# Mutating a minibinder against the Paenibacillus exosporium leader peptide

The target is the exosporium leader peptide from Paenibacillus.

Target sequence: MATIISYGSQAKIPLDPLNTVVTIAGIVGAGAGLATSQVNISPANPASFSSRVELNGSFSVTALANSQFFVLIRRAGVDIYRSFFRFTTLTDIQLNVQWVDGPYIGIHNYELVIQNDSTLPISLFGPISFTATAIGGEGVI

Starting binder sequence: DDYEVYFEYEFSRADPELEAELRENFEQNWQPVRDRPRGRISFTIRRGGRTYRGRISFSYRRRRH

This is the structural model for those sequences.
Amino acid sequence: MATIISYGSQAKIPLDPLNTVVTIAGIVGAGAGLATSQVNISPANPASFSSRVELNGSFSVTALANSQFFVLIRRAGVDIYRSFFRFTTLTDIQLNVQWVDGPYIGIHNYELVIQNDSTLPISLFGPISFTATAIGGEGVI
Amino acid sequence: DDYEVYFEYEFSRADPELEAELRENFEQNWQPVRDRPRGRISFTIRRGGRTYRGRISFSYRRRRH
């Protein structure tokens, strides 16, 4: 039976007019950390020894024609997920990214990131959500 | 001991150019995690007065030697 070992959702950022519109500069490599989450996979919990982390992130972007960007998930600053987006026309996109990471024992910090790959600015809008759920036990490997 | 990555695509309406954009751009920059990577992107796209909903799923299987 699978059990929840740890759950991180502190990285959810509510969006309002004063705090929620983020423009990522039209500079290749310019990025924004959208949200963070943490799990603690303790060796004191027997389920930790056969565990995985299920990551869930969501956000919305207005992308100008021919703008390019990466969506990333990082663990301790290291990319564990990367996807690339480029559209030939002005595009509004709402994304939900689900990813499974297989960390072993310890405290793991995850970050959801968007990174510009063109000289066109990228506008983020709407709610941002990022959760990490550590699951362990029988049937998890 | 190689792994082969599988991408599965679901779209709410046909748009071969959008589908080709997503296949090319997404798959070019996909980076697997260390063990058994599995993931999914769900999206809603609005462009040209149309709305597209879809999903890209990816997983891996071991290849035989």

Every structure here, and every gain, loss or neutral effect, is computed rather than measured.

## Design 1: Glu21Asp, Phe26Ile, Gln31Arg and Val33Ile

Due to these four mutations, the predicted interaction is undermined. In the starting binder, Glu21 on the helix hydrogen-bonds to target Thr88, Phe26 rests against target Ser83, and Val33 in the following loop meets target Ile80. Binder Gln31 only grazes the surface. The mutant cannot be placed reliably on the target, and no single mutation can be blamed. The starting binder remains the running best.

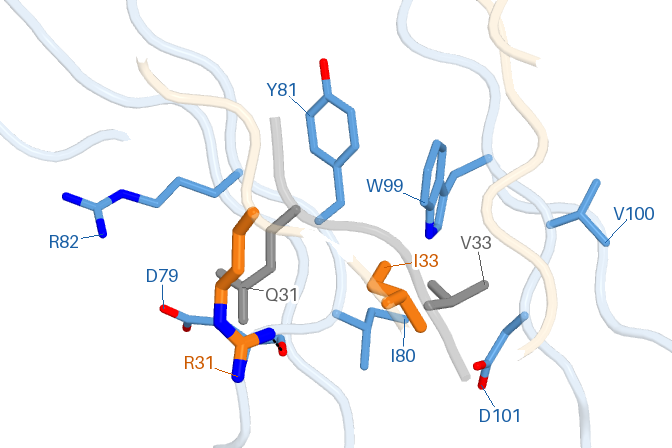
Gln31Arg and Val33Ile near target Ile80, Tyr81, Arg82 and Trp99, with old side chains in gray, new ones in orange and target residues in blue. These views use one predicted model apiece and draw its polar contacts as dashes; only those that persist from model to model count as bonds in the text.

## Design 2: Arg36Leu and Phe43Thr

Arg36Leu and Phe43Thr, applied to this binder, yield a looser predicted binder. Both lie on its second strand, where Arg36 has no lasting target contact and Phe43 lies against target Ile93. No dependable bound structure emerges. A small, polar threonine may cover Ile93 poorly, although its effect is not isolated. Neither mutation is kept.

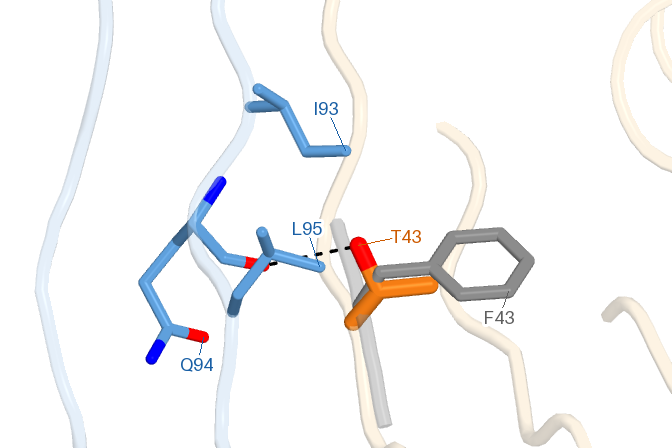
Phe43Thr beside target Ile93, Gln94 and Leu95.

## Design 3: Asn25Gln, Gln28Ala, Asn29His and Val33Leu

In this mutant, predicted target binding is diminished. Beforehand, binder Asn25 and Asn29 both touch target Phe84, and Asn25 hydrogen-bonds to the backbone of target Arg86. Binder Val33 meets target Ile80, while Gln28 has no regular partner. The longer glutamine could misplace the hydrogen-bonding amide at position 25, but the new complex is too uncertain to show this. The set is discarded.

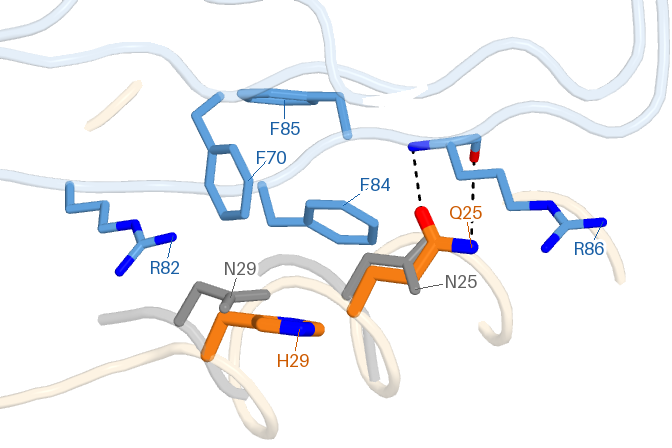
Asn25Gln and Asn29His near target Phe84, Phe85 and Arg86.

## Design 4: Asn29Tyr and Pro37Gly

The predicted affinity with Asn29Tyr and Pro37Gly improves over the running best. Binder Tyr29 meets target Phe84 as the asparagine does, perhaps offering that ring a broader, aromatic partner. On the second strand, Gly37 gives up most of the proline's contact with target Trp99. Binder Arg40 also loses a hydrogen bond to target Gln98, and binder Ile41 leaves target Tyr81. The contacts therefore do not readily explain the gain, and credit belongs to the pair. Both are carried forward.

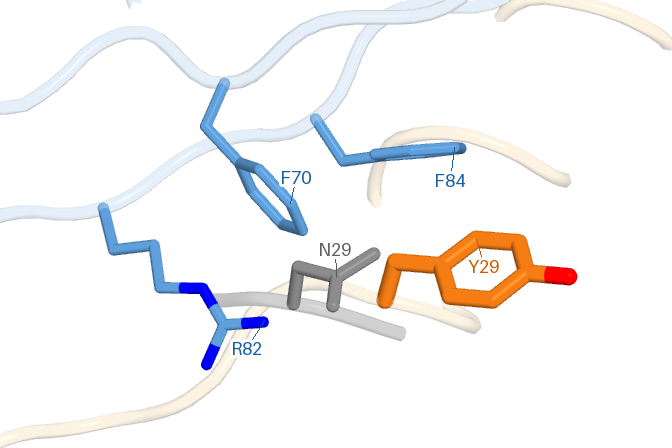
Asn29Tyr with target Phe70, Arg82 and Phe84.

## Design 5: Phe58Arg

Due to Phe58Arg, the modelled interaction is weakened. From the binder's third strand, Phe58 reaches target Tyr81 and Trp99, whereas arginine only brushes Trp99. Binder Tyr60 also loses its contact with that tryptophan, and binder Glu21 loses a hydrogen bond to target Thr88. Gains elsewhere, including a salt bridge from binder Glu24 to target Arg86, do not compensate. This aromatic patch probably prefers a nonpolar partner. The mutation is dropped.

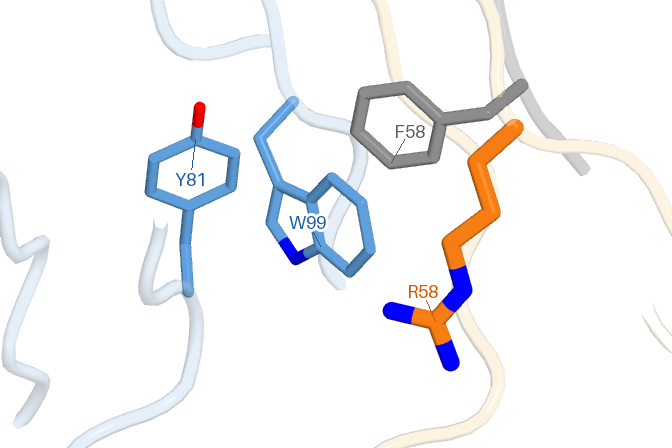
Phe58Arg with target Tyr81 and Trp99.

## Design 6: Glu21Ile

Glu21Ile yields a binder expected to hold the target more loosely. Binder Glu21 lies against target Phe87 and hydrogen-bonds to both the backbone and the side chain of target Thr88. The mutant has no well-defined binding position. Because an isoleucine side chain cannot form hydrogen bonds, the loss of this polar attachment is a likely cause. Glu21 stays.

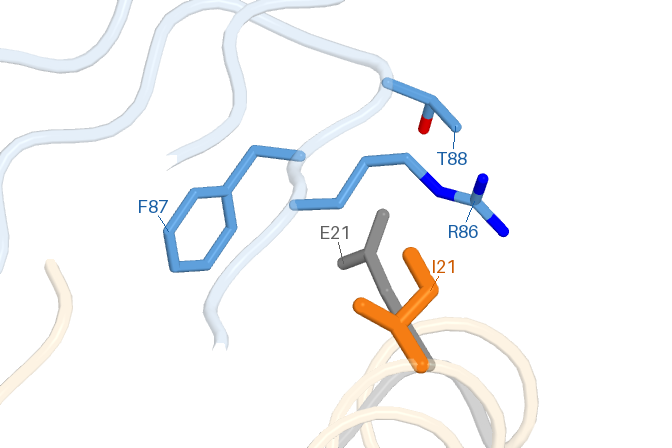
Glu21Ile beside target Arg86, Phe87 and Thr88.

## Design 7: Val33Asn

In the Val33Asn mutant, computed target binding is roughly preserved. Asparagine keeps the binder loop's contact with target Ile80, reaches target Trp99, and hydrogen-bonds to target Asp101 and the backbone of target Val100. These additions bring no clear benefit, possibly because the new bonds only repay the cost of stripping water from the polar groups. The running best retains Val33.

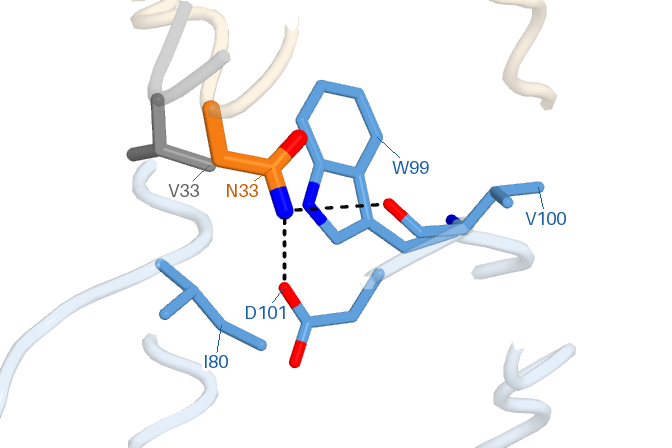
Val33Asn near target Ile80, Trp99, Val100 and Asp101, with the old binder overlaid on the new pose.

## Design 8: Phe58Ile

For Phe58Ile, the affinity estimate is an improvement over the running best. Binder Ile58 keeps the contact with target Trp99 but relinquishes target Tyr81, which binder Ile41 now touches. Taken with Phe58Arg, this suggests that position 58 needs hydrophobic character but not a ring, and that a smaller side chain may let its neighbours settle more comfortably. Ile58 is adopted.

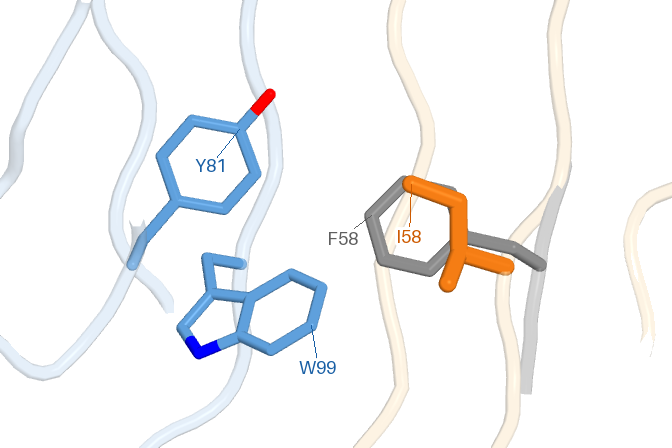
Phe58Ile with target Tyr81 and Trp99.

## Design 9: Phe43Trp

Due to Phe43Trp, the predicted interaction is reinforced. The old and new rings both sit against target Ile93, so no new partner accounts for the gain. The larger indole plausibly covers this hydrophobic side chain more fully, a reading consistent with the decline of the design containing Phe43Thr. Trp43 joins the running best.

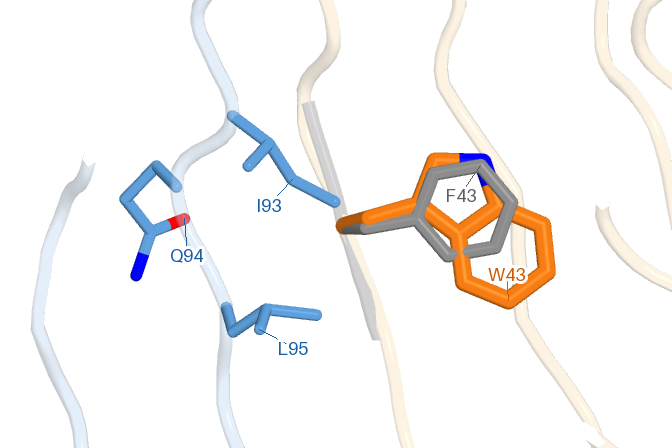
Phe43Trp beside target Ile93, Gln94 and Leu95.

## Design 10: Asn25Trp

Asn25Trp, applied to the running best, yields a much looser binder in the prediction. Binder Asn25 fits against target Phe84 and Phe85 and hydrogen-bonds to the backbone of target Arg86. Tryptophan trades all of this for packing against Arg86. Nearby, binder Glu21 loses target Phe87 and its bond to the target Thr88 backbone, while binder Arg34 loses a hydrogen bond to target Tyr104. The bulky ring appears to disturb the seating of the helix, and it is not kept.

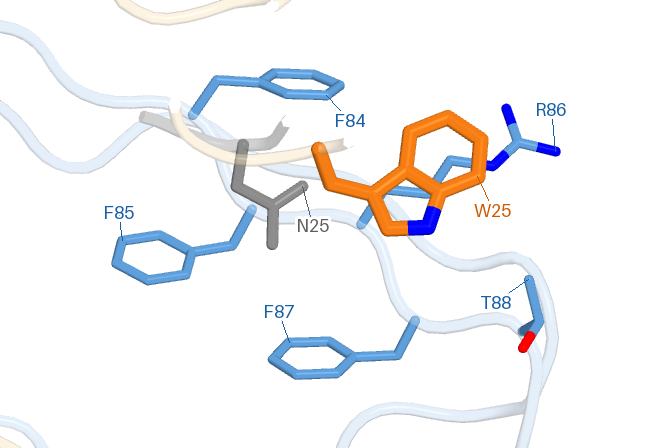
Asn25Trp alongside target residues Phe84 through Thr88.

## Design 11: Arg13Glu, Gln28Asn, Arg36Asp and Ile41Val

In this mutant, predicted target binding is enhanced. Binder positions 13, 28 and 36 make no persistent target contact before or after, and Val41 touches target Tyr81 and Val97 just as isoleucine does. New packing appears between binder Glu21 and target Thr88, and between binder Ile45 and target Phe87. The smaller valine may ease the fit, or replacing two arginines with acids may help through overall charge, but these effects cannot be separated. All four mutations are carried forward.

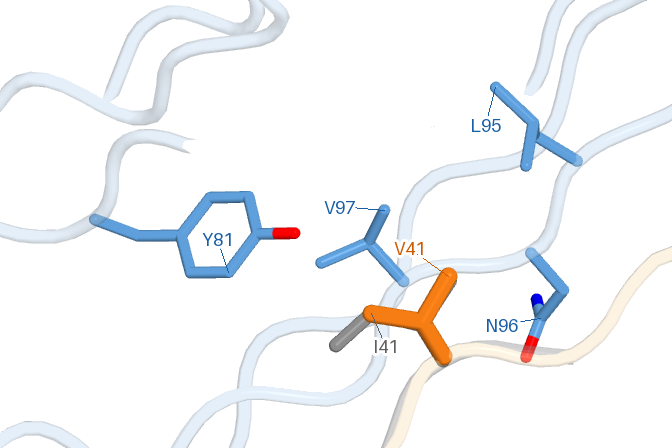
Ile41Val with target Tyr81, Leu95, Asn96 and Val97.

## Design 12: Arg40Ala

The computed affinity with Arg40Ala shows no real departure from the running best. Binder position 40 pairs with target Gln98 through main-chain hydrogen bonding, which alanine preserves, so the long side chain seems dispensable. Packing elsewhere shifts both ways: for example, binder Val33 gains target Tyr81 while binder Val41 loses target Val97. Arg40 is retained.

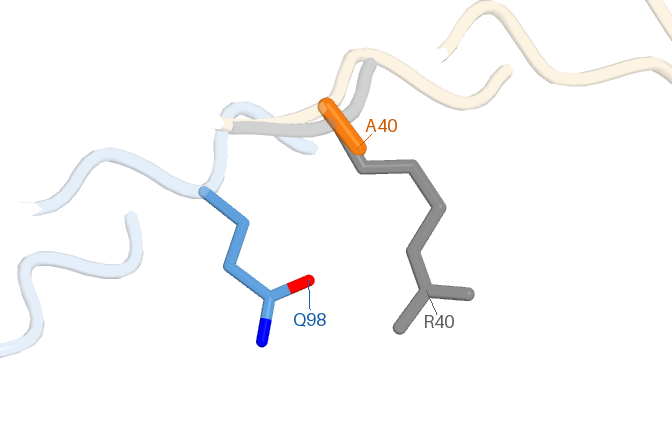
Arg40Ala opposite target Gln98.

## Design 13: Glu17Asn, Glu21Tyr, Gly37Val and Arg46Gln

Due to these mutations, the modelled interaction is severely undermined. In the running best, Glu17 and Gly37 only skim target Thr88 and Trp99, respectively, and Arg46 pairs with target Asp92 through the backbone. Binder Glu21 grips target Phe87 and Thr88, making its replacement the leading suspect, particularly after Glu21Ile. With four changes and no trustworthy bound structure, that remains an inference. None is kept.

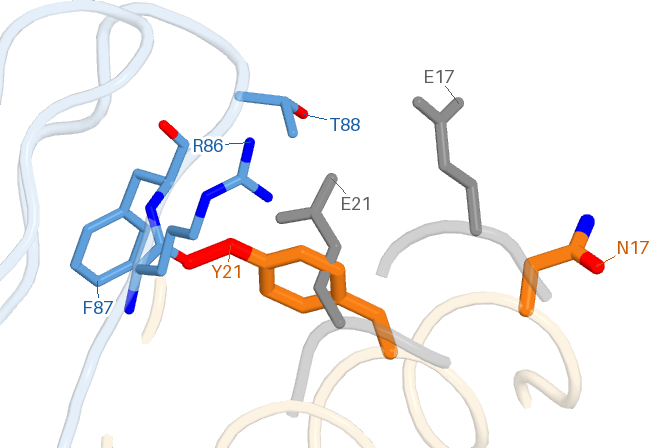
Glu21Tyr and Glu17Asn near target Arg86, Phe87 and Thr88.

## Design 14: Arg40Gly

Arg40Gly yields a looser predicted binder. Backbone pairing with target Gln98 survives, and binder Ser42 gains a hydrogen bond to target Asn96. However, binder Val41 loses target Tyr81 and Val97, and binder Glu21 no longer packs against target Thr88. Since alanine is tolerated here, the likely problem is glycine's flexibility, which tends to destabilize a β-strand. The running best is unchanged.

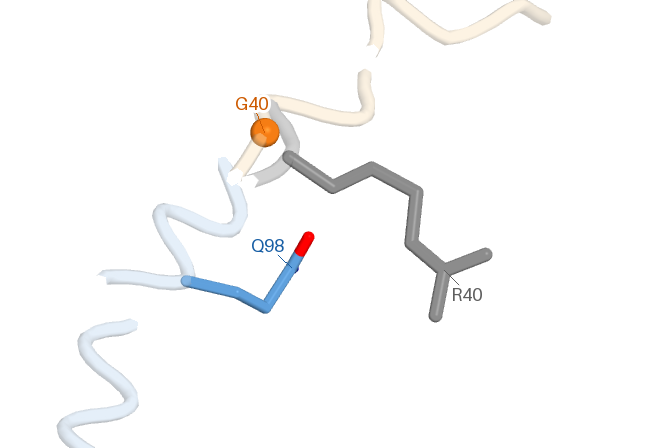
Arg40Gly opposite target Gln98.

## Design 15: Gln31Lys, Val41Met, Ile45Val and Tyr60Gly

In this mutant, computed target binding is greatly diminished. Binder Lys31 exchanges glutamine's hydrogen bond to target Arg82 for packing and a backbone bond with the same residue. Binder Met41 keeps valine's partners and adds target Phe85 and Leu95. On the other hand, binder Val45 holds target Ile93 but no longer reaches Phe87, and Gly60 loses the tyrosine's contact with target Trp99. The lost hydrophobic cover, or a glycine loosening the third strand, may outweigh the gains, though no mutation is isolated. The set is rejected.

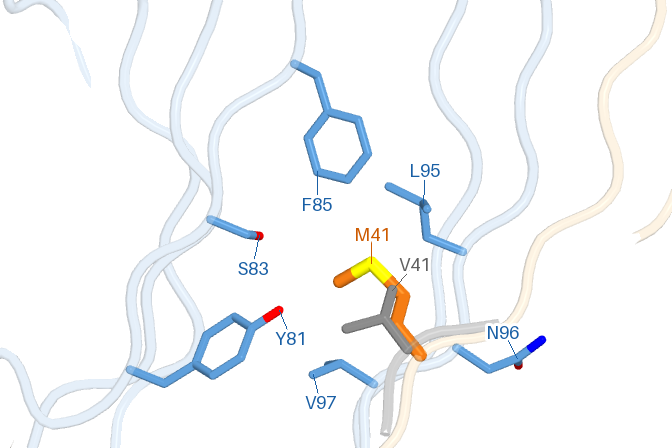
Val41Met among target Tyr81, Phe85, Leu95 and Val97.

## Design 16: Leu18Phe, Asn25Leu, Phe26Ile and Arg34Tyr

The affinity estimate for this combination is a steep decline from the running best. Binder Phe18 adds target Phe85 to leucine's contact with Phe87, but binder positions 25 and 26 both lose Phe85. Leu25 also lacks asparagine's bond to the target Arg86 backbone. In the binder loop, Tyr34 gives up target Ile80 and a salt bridge with target Asp101, instead lying against Asp101 and Gly102 and bonding to the latter's backbone.

Binder Glu21, meanwhile, loses contacts with target Phe87 and Thr88 and forms a salt bridge with target Arg86. Disruption of the helix's hydrogen bonds is a plausible cause, as with Asn25Trp, but any of the four mutations may contribute. None is carried forward.

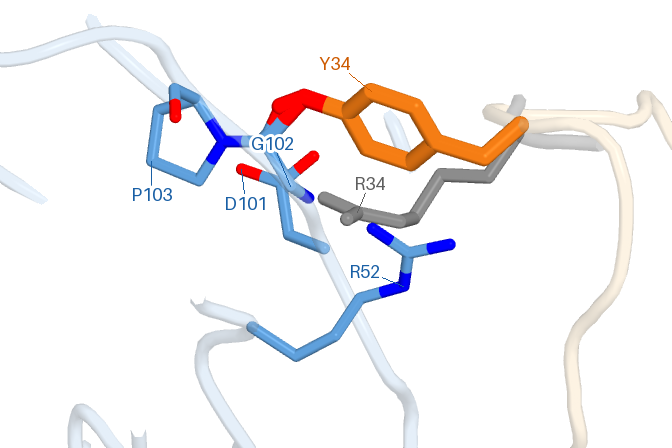
Arg34Tyr near target Arg52, Asp101, Gly102 and Pro103, with the old binder overlaid on the new pose.

## Design 17: Thr44Leu

With Thr44Leu, the predicted interaction is essentially undisturbed. Either residue pairs its backbone with target Gln94. Side chains alternate between the faces of a β-strand, so position 44 probably points away from the packing made by binder Trp43 and Ile45. Thr44 stays.

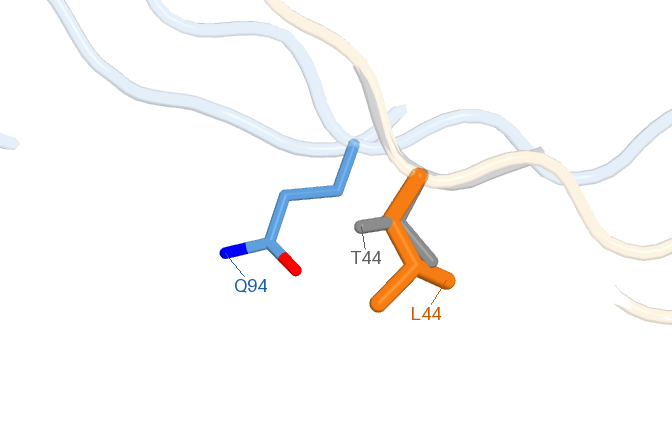
Thr44Leu opposite target Gln94.

## Design 18: Trp30Leu, Arg34Trp, Arg38Val and Val41Tyr

These mutations yield a binder predicted to be far looser. In the running best, Trp30 only grazes target Arg82, but Arg34 forms a salt bridge with target Asp101, and Arg38 engages target Val100 and the backbone of target Ile141. Binder Val41 fits against target Tyr81 and Val97. The mutant finds no convincing placement. Losing the arginines' polar contacts or crowding position 41 could be responsible, despite any relief from repulsion by nearby target Arg75 and Arg52. The set is discarded.

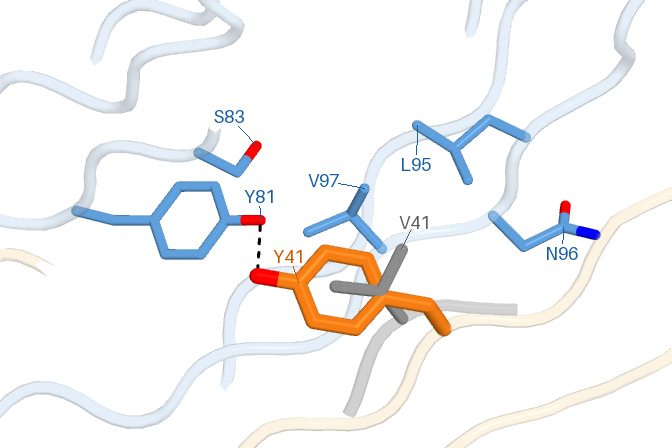
Val41Tyr among target Tyr81, Ser83, Leu95 and Val97.

## Design 19: Glu21Ser

In the Glu21Ser mutant, predicted target binding is sharply diminished. Serine loses the glutamate's hold on target Phe87 and Thr88 and merely skims target Phe84 through Arg86. Binder Leu22 moves from target Phe87 to Phe85, while binder Asn25 loses Phe85 and its bond to the Arg86 backbone. Serine is polar but probably too short to anchor the helix. Together with Glu21Ile, this suggests that the position needs both reach and hydrogen bonding. Glu21 is retained.

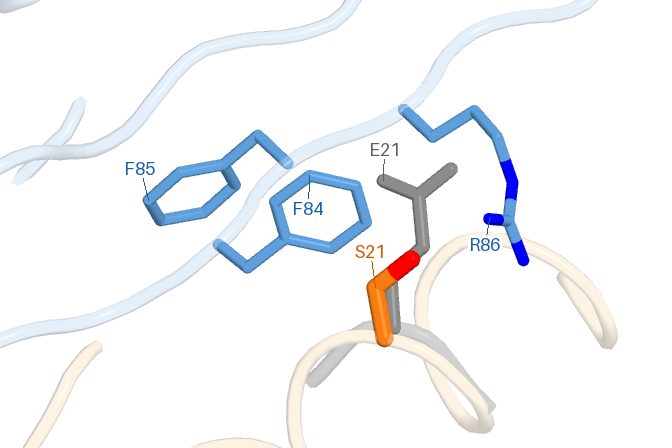
Glu21Ser near target Phe84, Phe85 and Arg86, with the old binder overlaid on the new pose.

## The accumulated mutations

The overall best is design 11, which carries Arg13Glu, Gln28Asn, Asn29Tyr, Arg36Asp, Pro37Gly, Ile41Val, Phe43Trp and Phe58Ile. Its predicted binding is far better than that of the starting binder, and its interface is modelled with confidence.

Final binder sequence: DDYEVYFEYEFSEADPELEAELRENFENYWQPVRDDGRGRVSWTIRRGGRTYRGRISISYRRRRH

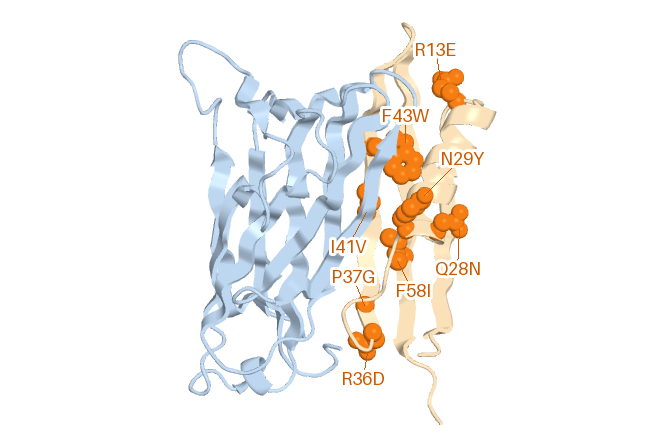
The final complex, with the target in pale blue, the binder in pale orange and side chains that differ from the start as orange spheres.

## What this target wants from a binder

The predictions favor a binder strand whose positions 38, 40, 42, 44 and 46 pair through the backbone with target Val100, Gln98, Asn96, Gln94 and Asp92. There is some side-chain freedom here, since alanine at 40 and leucine at 44 are both neutral. The intervening positions supply hydrophobic packing: a compact valine at 41 against target Tyr81 and Val97, a large aromatic at 43 against target Ile93, and isoleucine at 45 reaching target Phe87. Target Trp99 is covered by binder Tyr60 and a nonpolar residue at 58. Of the retained mutations, only Phe43Trp and Phe58Ile show a predicted benefit in isolation.

On the helix, the predictions favor glutamate at 21 bonding to target Thr88 and asparagine at 25 bonding to the target Arg86 backbone. Around them, binder Leu18, Leu22, Phe26 and Tyr29 cover target Phe84, Phe85 and Phe87. The best design also keeps the polar contacts of Arg34 and Arg38, although neither is tested alone.

The predictions disfavor every tested design that replaces binder Glu21 or Asn25, as well as arginine at 58 and glycine at 40. Additional contacts do not by themselves improve predicted binding, especially when they come with the loss of the helix's hydrogen bonds or of existing hydrophobic cover.